Student: How does an antibody hold a surface where exposed hydrophobic side chains lie among acidic ones? That is the problem posed by this largely helical site on barrier-to-autointegration factor 1.

The target sequence is: MSGMSEKFKNFVAESMGDKDATELPGIGSMLAERLTEAGFEKAYHVLGQFLVFGKDEDLFVMWLTESFQASFGQALDCYDCLYRWCDLFL

The starting antibody Fv is: VH: QITLKESGPTLVKPTQTLTLTCTVSGFSLADHGVNWIRQPPGKALEWLGVILTQEGYWYNAAFMSRLTITKDNSKNQVVLTMNNMDPVDTATYYCARLEYYDDSVRLDYWGQGTLVTVSS VL: DIQMTQSPSSLSASVGDRVTITCKASQDISDAVAWYQQKPGKAPKLLIYDASKLQTGVPDRFSGSGYGTDFTFTISSLQPEDIATYFCQQDQLIPFTFGQGTKLEIK

In silico complex, binder last:
């Protein structure tokens, strides 16, 4: 179904490795700049925070929207991707 | 073809609980979230909440104390329950599909709506 | 909550005219704006998302622009079937909020 982007599908198809945060669905160049300024340059940095929140949707979404001006949709897209990636690889 | 259709009572008395069902076709509730939105007569649309593909949910804080959204993927149904109805809750109620791709969110398909009148 | 203030509340234009509607957000929402068309007694129809992207199947006479707090929706050449109410919506933060609408009539 057309509910998943190519970016989403590509991200969950393989291990995360050393990918930049911009490779996460929902994280475009401007959001990635704000994340990088706070030390979250790599996808695994964002995963780390996701795991620190215990995969809690409310905390993760609030963190991206309130701390980095992500839109609600961007934060949901990123959350969904990380949740699915963890389900497949952890 | 993608469709959503709201069904339920059209007249509710004050203090009663409203239950509305959104029946979807042409897509899976495992792949898309569904929003509930209402429009009071002559007023702007008000977003009520969303239920997501992994059954996570988000509610508008203004309605959170009396609102519940649930779903049954096998029946293609999303259910809105709203307690303690008041005449100010009179509105047309819509369900709408949540579509999101990379860096984007949309309410891309809406039901026709159902008018719910709350009066004694 | 993010308030969306839309103007004008109504307008009347002739077939072929360029029509412009604006929305202002009460805070910076980057490009997180959608525009809808709603005909009387019908469900809203999505036209524009992310401020400027055209939804599939929507005629290209519809367009949108803006970033931050000020957003514009344009119909380049008004057609008879465009009689409707148009409104913006922000999706930067929940609750999603909507403009009060602009009623468009053909004179």
């Amino acid at each position: 179904m057309s509910g998943m982007s190519e970016k989403f599908k590509n991200f969950v198809a393989e291990s995360m490795g050393d990918k930049d945060a911009t490779e996460l669905p929902g994280i475009g160049s401007m959001l990635a700049e704000r994340l990088t300024e706070a030390g979250f340059e790599k996808a695994y940095h964002v995963l780390g925070q996701f795991l620190v929140f215990g995969k809690d949707e409310d905390l993760f979404v609030m963190w991206l929207t309130e701390s980095f001006q992500a839109s609600f949709g961007q934060a949901l897209d990123c959350y969904d991707c990380l949740y699915r990636w963890c389900d497949l690889f952890l | 073809q993608i469709t959503l259709k709201e069904s339920g009572p059209t007249l509710v008395k004050p203090t009663q609980t409203l239950t509305l069902t959104c029946t979807v076709s042409g897509f899976s509730l495992a792949d898309h979230g569904v929003n509930w939105i209402r429009q009071p007569p002559g007023k702007a649309l008000e977003w009520l909440g969303v239920i997501l593909t992994q059954e996570g949910y988000w509610y508008n804080a203004a309605f959170m104390s009396r609102l519940t959204i649930t779903k049954d993927n096998s029946k293609n149904q999303v259910v809105l329950t709203m307690n303690n109805m008041d005449p100010v809750d009179t509105a047309t109620y819509y369900c709408a599909r949540l579509e999101y791709y990379d860096d984007s969110v949309r309410l891309d398909y809406w039901g026709q709506g159902t008018l719910v009148t709350v009066s004694s | 909550d993010i308030q969306m203030t839309q103007s004008p509340s109504s307008l009347s234009a002739s077939v072929g005219d360029r029509v412009t509607i604006t929305c202002k957000a009460s805070q910076d929402i980057s490009d997180a704006v959608a525009w809808y068309q709603q005909k009387p007694g019908k469900a809203p129809k999505l036209l524009i998302y992310d401020a400027s992207k055209l939804q599939t199947g929507v005629p290209d006479r519809f367009s949108g622009s803006g970033y931050g707090t000020d957003f514009t929706f344009t119909i380049s050449s008004l057609q008879p079937e465009d009689i409707a109410t148009y409104f913006c919506q922000q999706d930067q933060l929940i609750p999603f909020t909507f403009g009060q609408g602009t009623k468009l009539e053909i004179k």

Tutor: It has to cover the greasy parts while leaving the carboxylates with water or a polar partner. All the structures and binding effects here come from computation rather than experiment. Numbering is sequential along each chain, and binder residues are marked VH or VL.

Student: Would VL Phe96Tyr be a gain or a loss for binding?

Tutor: Neither, by the prediction. Either ring at this CDR-L3 position rests against target Phe72, and the hydroxyl finds no new target partner. The starting design remains the current lead.

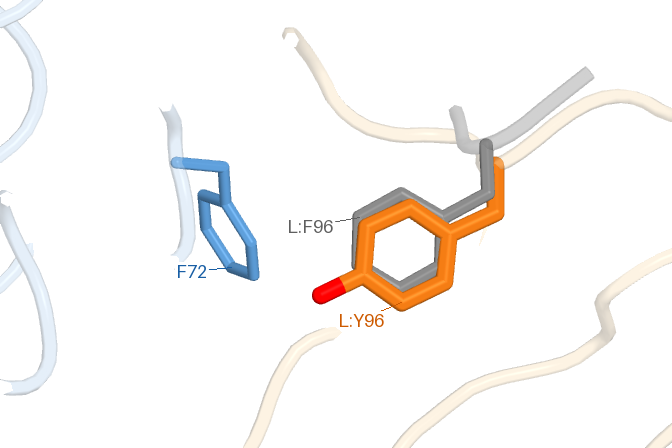
VL Phe96Tyr beside target Phe72, with the old side chain gray, the new one orange and target residues blue. Only one of the repeated predictions is pictured each time, with dashes for its possible hydrogen bonds; a bond that most other predictions lack is treated as absent in the text.

Student: Would VH Asp31Gly with VH Leu98Asp strengthen the grip?

Tutor: No, the predicted grip is far weaker. VH Asp31 lies against target Met1 and VH Leu98 grazes target Leu76, but the variant has no reliable docked position. A carboxylate near hydrophobic surface may be costly, though the flexible glycine could share the blame.

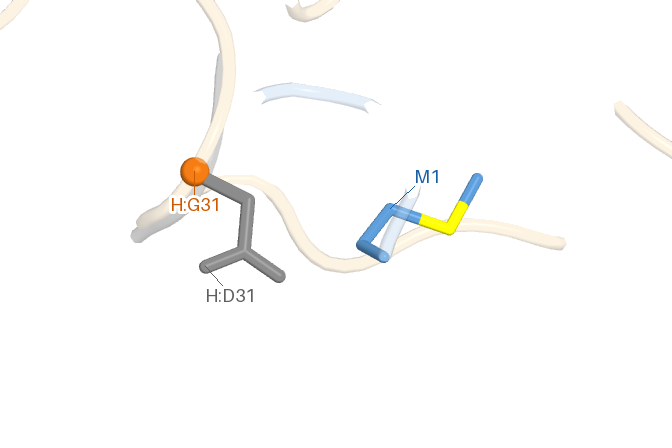
VH Asp31Gly near target Met1, with the variant laid onto the earlier design's pose.

Student: Is VH Leu52Asn with VH Tyr100Gln likely to hurt the interaction?

Tutor: No, it is expected to stay about the same. VH Asn52 keeps the contact with target Leu76 and adds hydrogen bonds to target Glu57 and Asp80. VH Gln100 still bonds to Asp80 but gives up the ring's packing there and on target Asp77. New polar contacts may offset lost packing.

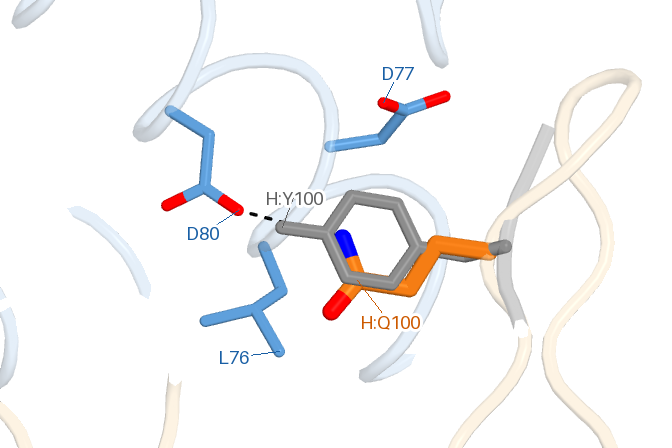
VH Tyr100Gln with target Leu76, Asp77 and Asp80.

Student: Is VH Val105Leu a gain or a loss?

Tutor: A predicted gain, and it becomes the current lead. Valine at this CDR-H3 position meets target Gly73, while the longer leucine also reaches target Phe72. Covering more of that ring plausibly outweighs contacts lost elsewhere, including that of VL Tyr67 with target Met30.

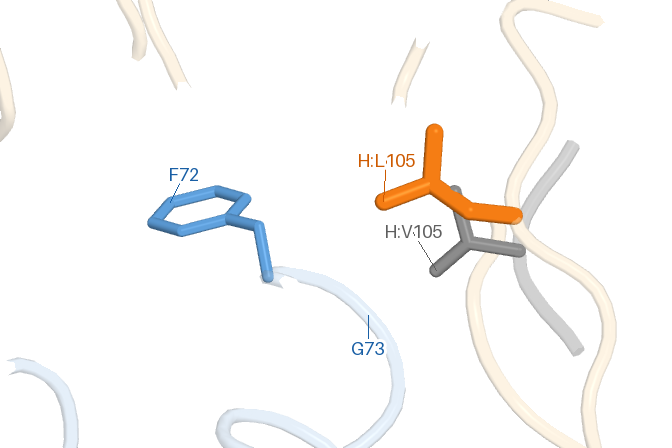
VH Val105Leu with target Phe72 and Gly73.

Student: Would VH Gln54Tyr with VH Tyr100Leu tighten the hold?

Tutor: No, modelled binding stays roughly where it is. VH residue 54 shifts from target Tyr83 to Asp80. VH Leu100 loses the hydrogen bond to Asp80 but lies along target Gly73, Leu76 and Asp77. The two changes may compensate for each other.

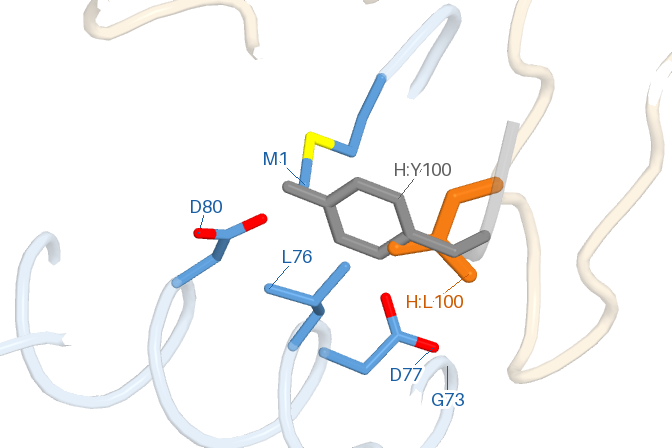
VH Tyr100Leu with target Gly73, Leu76, Asp77 and Asp80.

Student: Is VH Tyr101Ser with VL Gln92His likely to hurt?

Tutor: Yes, it is predicted to. VH Tyr101 covers target Gly3 and Met4, whereas serine bonds to the Gly3 backbone and no longer reaches Met4. VL His92 preserves glutamine's contacts with target Ser71 and Phe72. The missing ring is the likelier cause, though the pair cannot prove it.

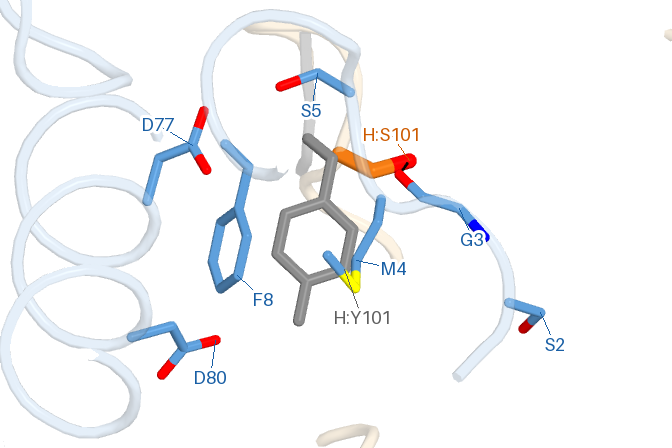
VH Tyr101Ser with target Ser2, Gly3, Met4 and Ser5.

Student: Would VH Trp58Asn with VL Phe96Trp be a gain or a loss?

Tutor: A large computed loss. VH Trp58, in CDR-H2, spans target Asp58, Val61, Met62 and Phe72, and asparagine retains only Phe72. VL Trp96 still meets Phe72 too. Uncovering that mostly hydrophobic patch probably matters, although the extra bulk in VL may contribute.

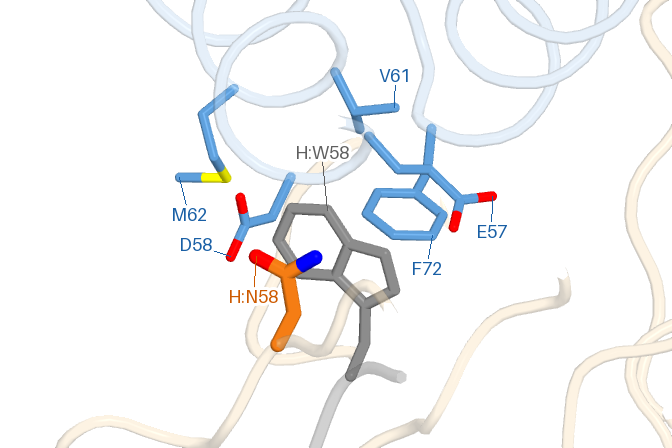
VH Trp58Asn with target Asp58, Val61, Met62 and Phe72.

Student: Would VH Trp58Phe strengthen the grip?

Tutor: Yes, it strengthens predicted binding and becomes the current lead. Phenylalanine covers the same target residues as tryptophan. Elsewhere, VH Gln54 gains a hydrogen bond to target Tyr83, VH Glu99 gains one to target Ser2, and VH Asp31 meets target Met1. The smaller ring may let the surrounding loops settle closer.

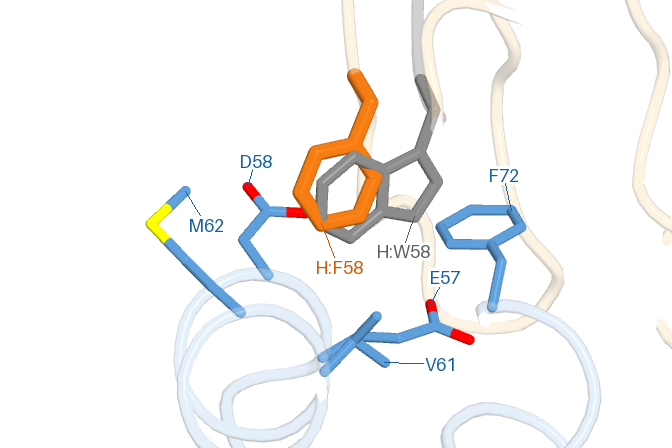
VH Trp58Phe with target Asp58, Val61, Met62 and Phe72.

Student: Is VH Ala30Val likely to harm binding?

Tutor: No, the modelled interaction hardly changes. Alanine at this CDR-H1 position has no consistent contact with the target, and valine only brushes target Met1. The position seems too peripheral for this change to matter.

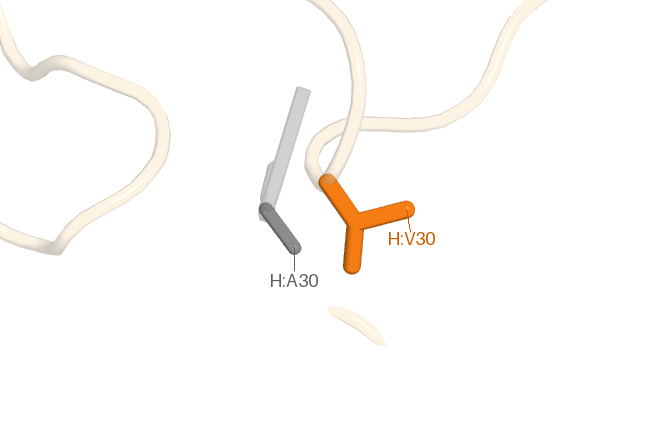
VH Ala30Val, with no target residue close enough to be drawn.

Student: Does VH Tyr101Phe come out as a gain or a loss?

Tutor: Neither one is predicted. The ring stays on target Gly3 and trades Met4 for Ser5. That suggests the hydroxyl is dispensable, but the current lead keeps its tyrosine.

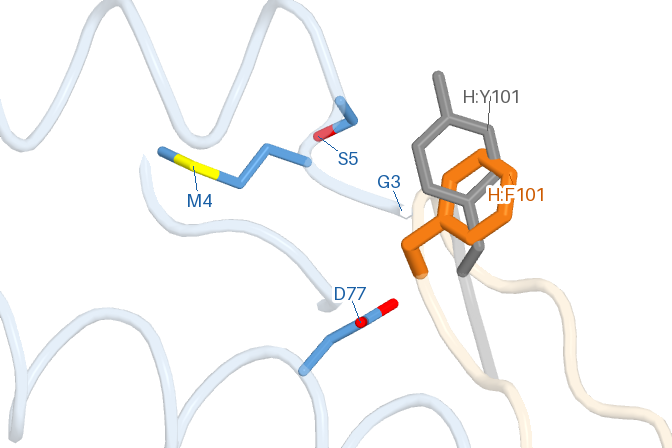
VH Tyr101Phe with target Gly3, Met4 and Ser5.

Student: Would VH Gly56Ala with VH Leu105Lys improve the hold?

Tutor: No, it is computed to weaken greatly, and no dependable binding arrangement emerges. In the current lead, the VH Gly56 backbone bonds to target Glu57, and VH Leu105 covers target Phe72 and Gly73. Alanine might strain the loop, and lysine would bring charge to a nonpolar spot, but their effects cannot be separated.

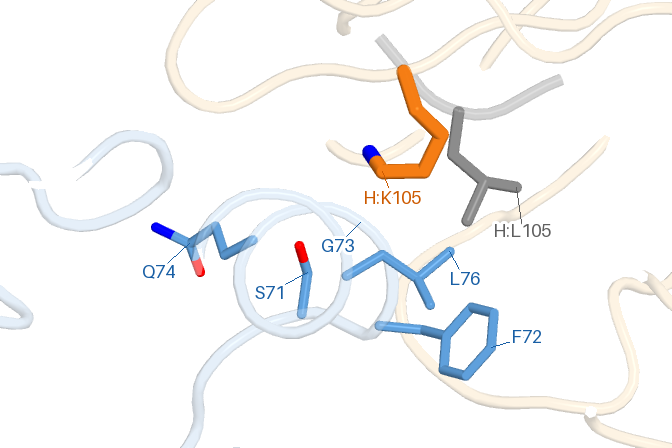
VH Leu105Lys with target Phe72, Gly73 and Leu76.

Student: Is VH Val50Pro likely to hurt the interaction?

Tutor: Yes, it is expected to hurt. Valine's light touch on target Phe72 disappears, as does the hydrogen bond from VH Gln54 to target Tyr83. Proline restricts the backbone and lacks an amide hydrogen, so it may distort CDR-H2.

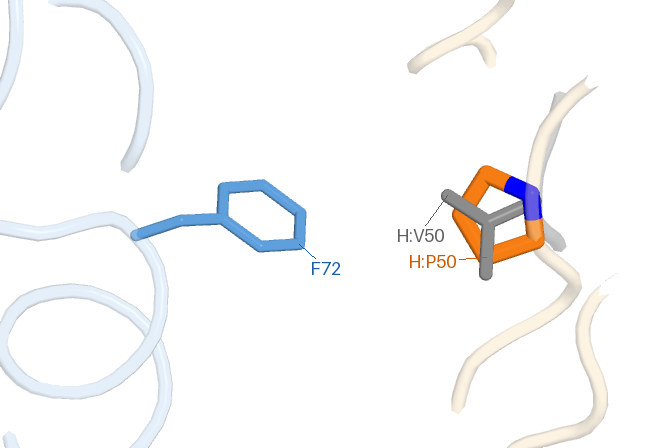
VH Val50Pro with target Phe72.

Student: Would VH Phe58Arg with VH Leu105Tyr be a gain or a loss?

Tutor: A large predicted loss. VH Arg58 forms salt bridges with target Asp58 and Glu66 and still touches Met62, but leaves Val61 and Phe72. VH Tyr105 keeps target Phe72 and loses Gly73. Pairing charges apparently cannot repay what these mutations together cost in fit.

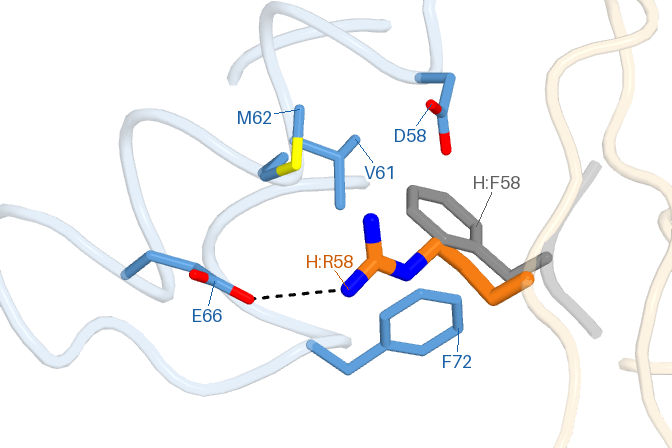
VH Phe58Arg with target Asp58, Val61, Met62, Glu66 and Phe72.

Student: Would VH Tyr57Thr with VH Leu105Val strengthen the grip?

Tutor: Yes, modelled binding strengthens, and both pass into the current lead. VH Thr57 keeps the backbone hydrogen bond to target Asp58, while the restored VH Val105 only skims target Phe72 and Gly73. Nearby, VH Asp102 gains a backbone bond to target Asp77, and VH Asp103 meets target Gln74. Since leucine is favored in the earlier setting, either threonine supplies the benefit or the preferred size at VH 105 depends on its surroundings.

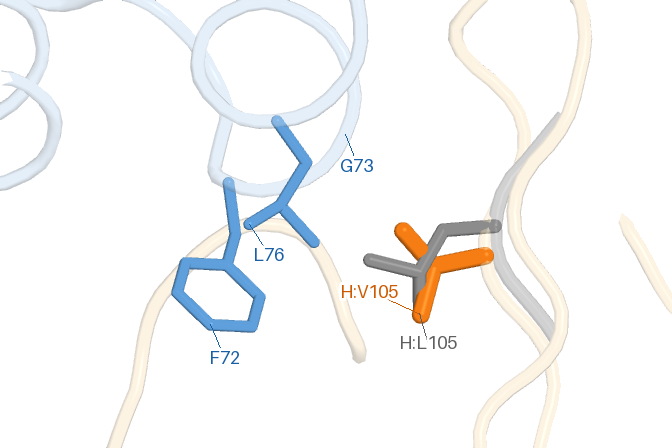
VH Leu105Val with target Phe72, Gly73 and Leu76.

Student: Is VH Tyr101Arg with VL Phe96Ser likely to do harm?

Tutor: Yes, predicted binding falls. Arginine bonds to the backbone of target Ser2 but gives up the ring's coverage of Gly3, Met4 and Ser5. VL Ser96 falls short of target Phe72, and the backbone bonds from VH Asp102 and Asp103 to target Asp77 vanish. Losing either ring could be responsible.

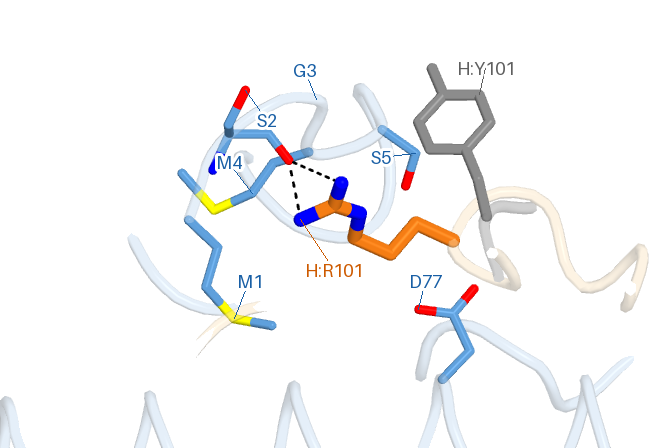
VH Tyr101Arg with target Ser2, Gly3, Met4, Ser5 and Asp77.

Student: Is VH Glu99Phe with VL Gln92Leu a gain or a loss?

Tutor: A computed gain, and the variant becomes the current lead. VH Phe99 sits against target Ser2, which glutamate scarcely reaches. VL Leu92 retains the contact with target Ser71 and the backbone bond to Phe72. VH Asp31 also gains a backbone bond with Ser2, and VH Phe58 regains contact with target Met62. Better packing and less negative charge near an acidic site may both help, but neither mutation can take sole credit.

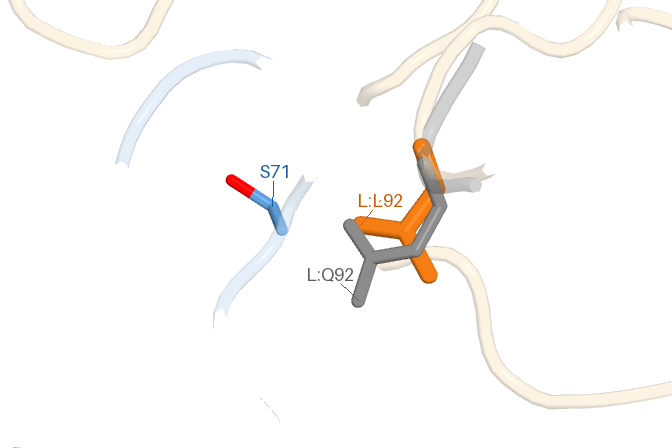
VL Gln92Leu with target Ser71.

Student: Would VH Leu52Lys with VH Thr57His tighten binding?

Tutor: No, the predicted grip is much weaker. Lysine keeps leucine's contacts with target Glu57 and Leu76 and adds salt bridges to Glu57 and Asp80. Histidine, like threonine, just grazes target Asp58. However, VH Gln54 loses its hold on Glu57, and VH His32 loses its bond to target Ser2. The pair may disturb neighboring contacts, and stripping water from lysine could add to the cost.

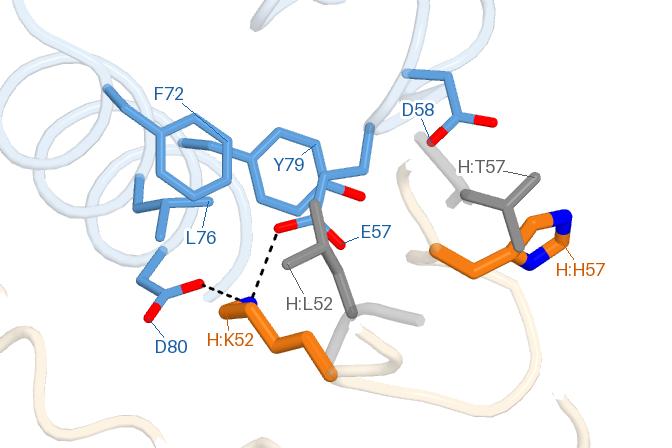
VH Leu52Lys and VH Thr57His with target Glu57, Asp58, Leu76 and Asp80.

Student: Is VH Leu98Ser likely to hurt?

Tutor: Yes, weaker binding is expected. Leucine lightly touches target Ser2, Phe72 and Leu76, while serine makes no lasting contact. Other binder residues gain contacts, so the interface alone does not explain the loss. Leucine may support the shape of CDR-H3.

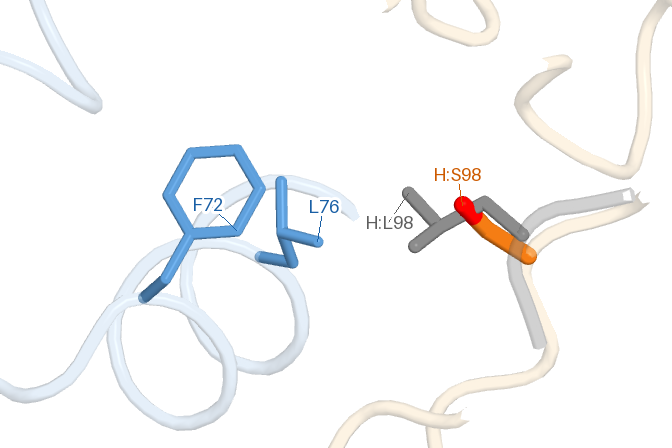
VH Leu98Ser with target Phe72 and Leu76.

Student: Which variant ranks best overall?

Tutor: The one carrying VH Tyr57Thr, VH Trp58Phe, VH Glu99Phe and VL Gln92Leu, with VH 105 back at valine. It is predicted to bind far better than the start, and its interface is modelled with confidence.

Its sequence is: VH: QITLKESGPTLVKPTQTLTLTCTVSGFSLADHGVNWIRQPPGKALEWLGVILTQEGTFYNAAFMSRLTITKDNSKNQVVLTMNNMDPVDTATYYCARLFYYDDSVRLDYWGQGTLVTVSS VL: DIQMTQSPSSLSASVGDRVTITCKASQDISDAVAWYQQKPGKAPKLLIYDASKLQTGVPDRFSGSGYGTDFTFTISSLQPEDIATYFCQQDLLIPFTFGQGTKLEIK

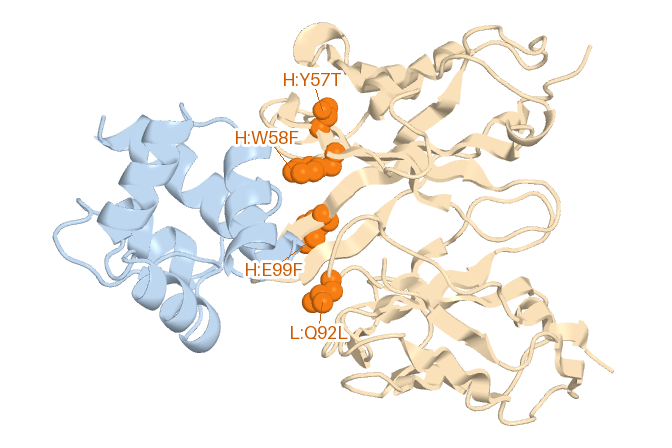
The whole final complex, with the target pale blue, the binder pale orange and side chains that differ from the start as orange spheres.

Student: So what does this target want from a binder?

Tutor: The predictions favor hydrophobic cover around target Phe72, supplied by VH Phe58, VL Ile94 and VL Phe96. At VH 58, which also covers target Val61 and Met62, phenylalanine does better than tryptophan. Either phenylalanine or tyrosine serves at VL 96 and at VH 101, where the ring lies along the target's N-terminal segment near VH Phe99. Leucine is preferred to serine at VH 98, and VH 105 suits valine or leucine, depending on context.

For the target's acids, the favored design relies on hydrogen bonds: the backbone of VH 53 to 56 holds Glu57, the backbone of VH 102 and 103 holds Asp77, and VH Tyr100 bonds to Asp80. Backbone pairing also joins VL 92 to target Phe72 and VH 31 to the target's N-terminus.

The predictions disfavor proline at VH 50 and variants that replace the rings at VH 58, VH 101 or VL 96 with polar side chains. They also disfavor variants with charge at VH 52, 58, 98 or 105, even when salt bridges form. Those ring and charge warnings rest on paired mutations, but together they favor keeping the hydrophobic center covered and meeting the acids with neutral hydrogen-bond donors.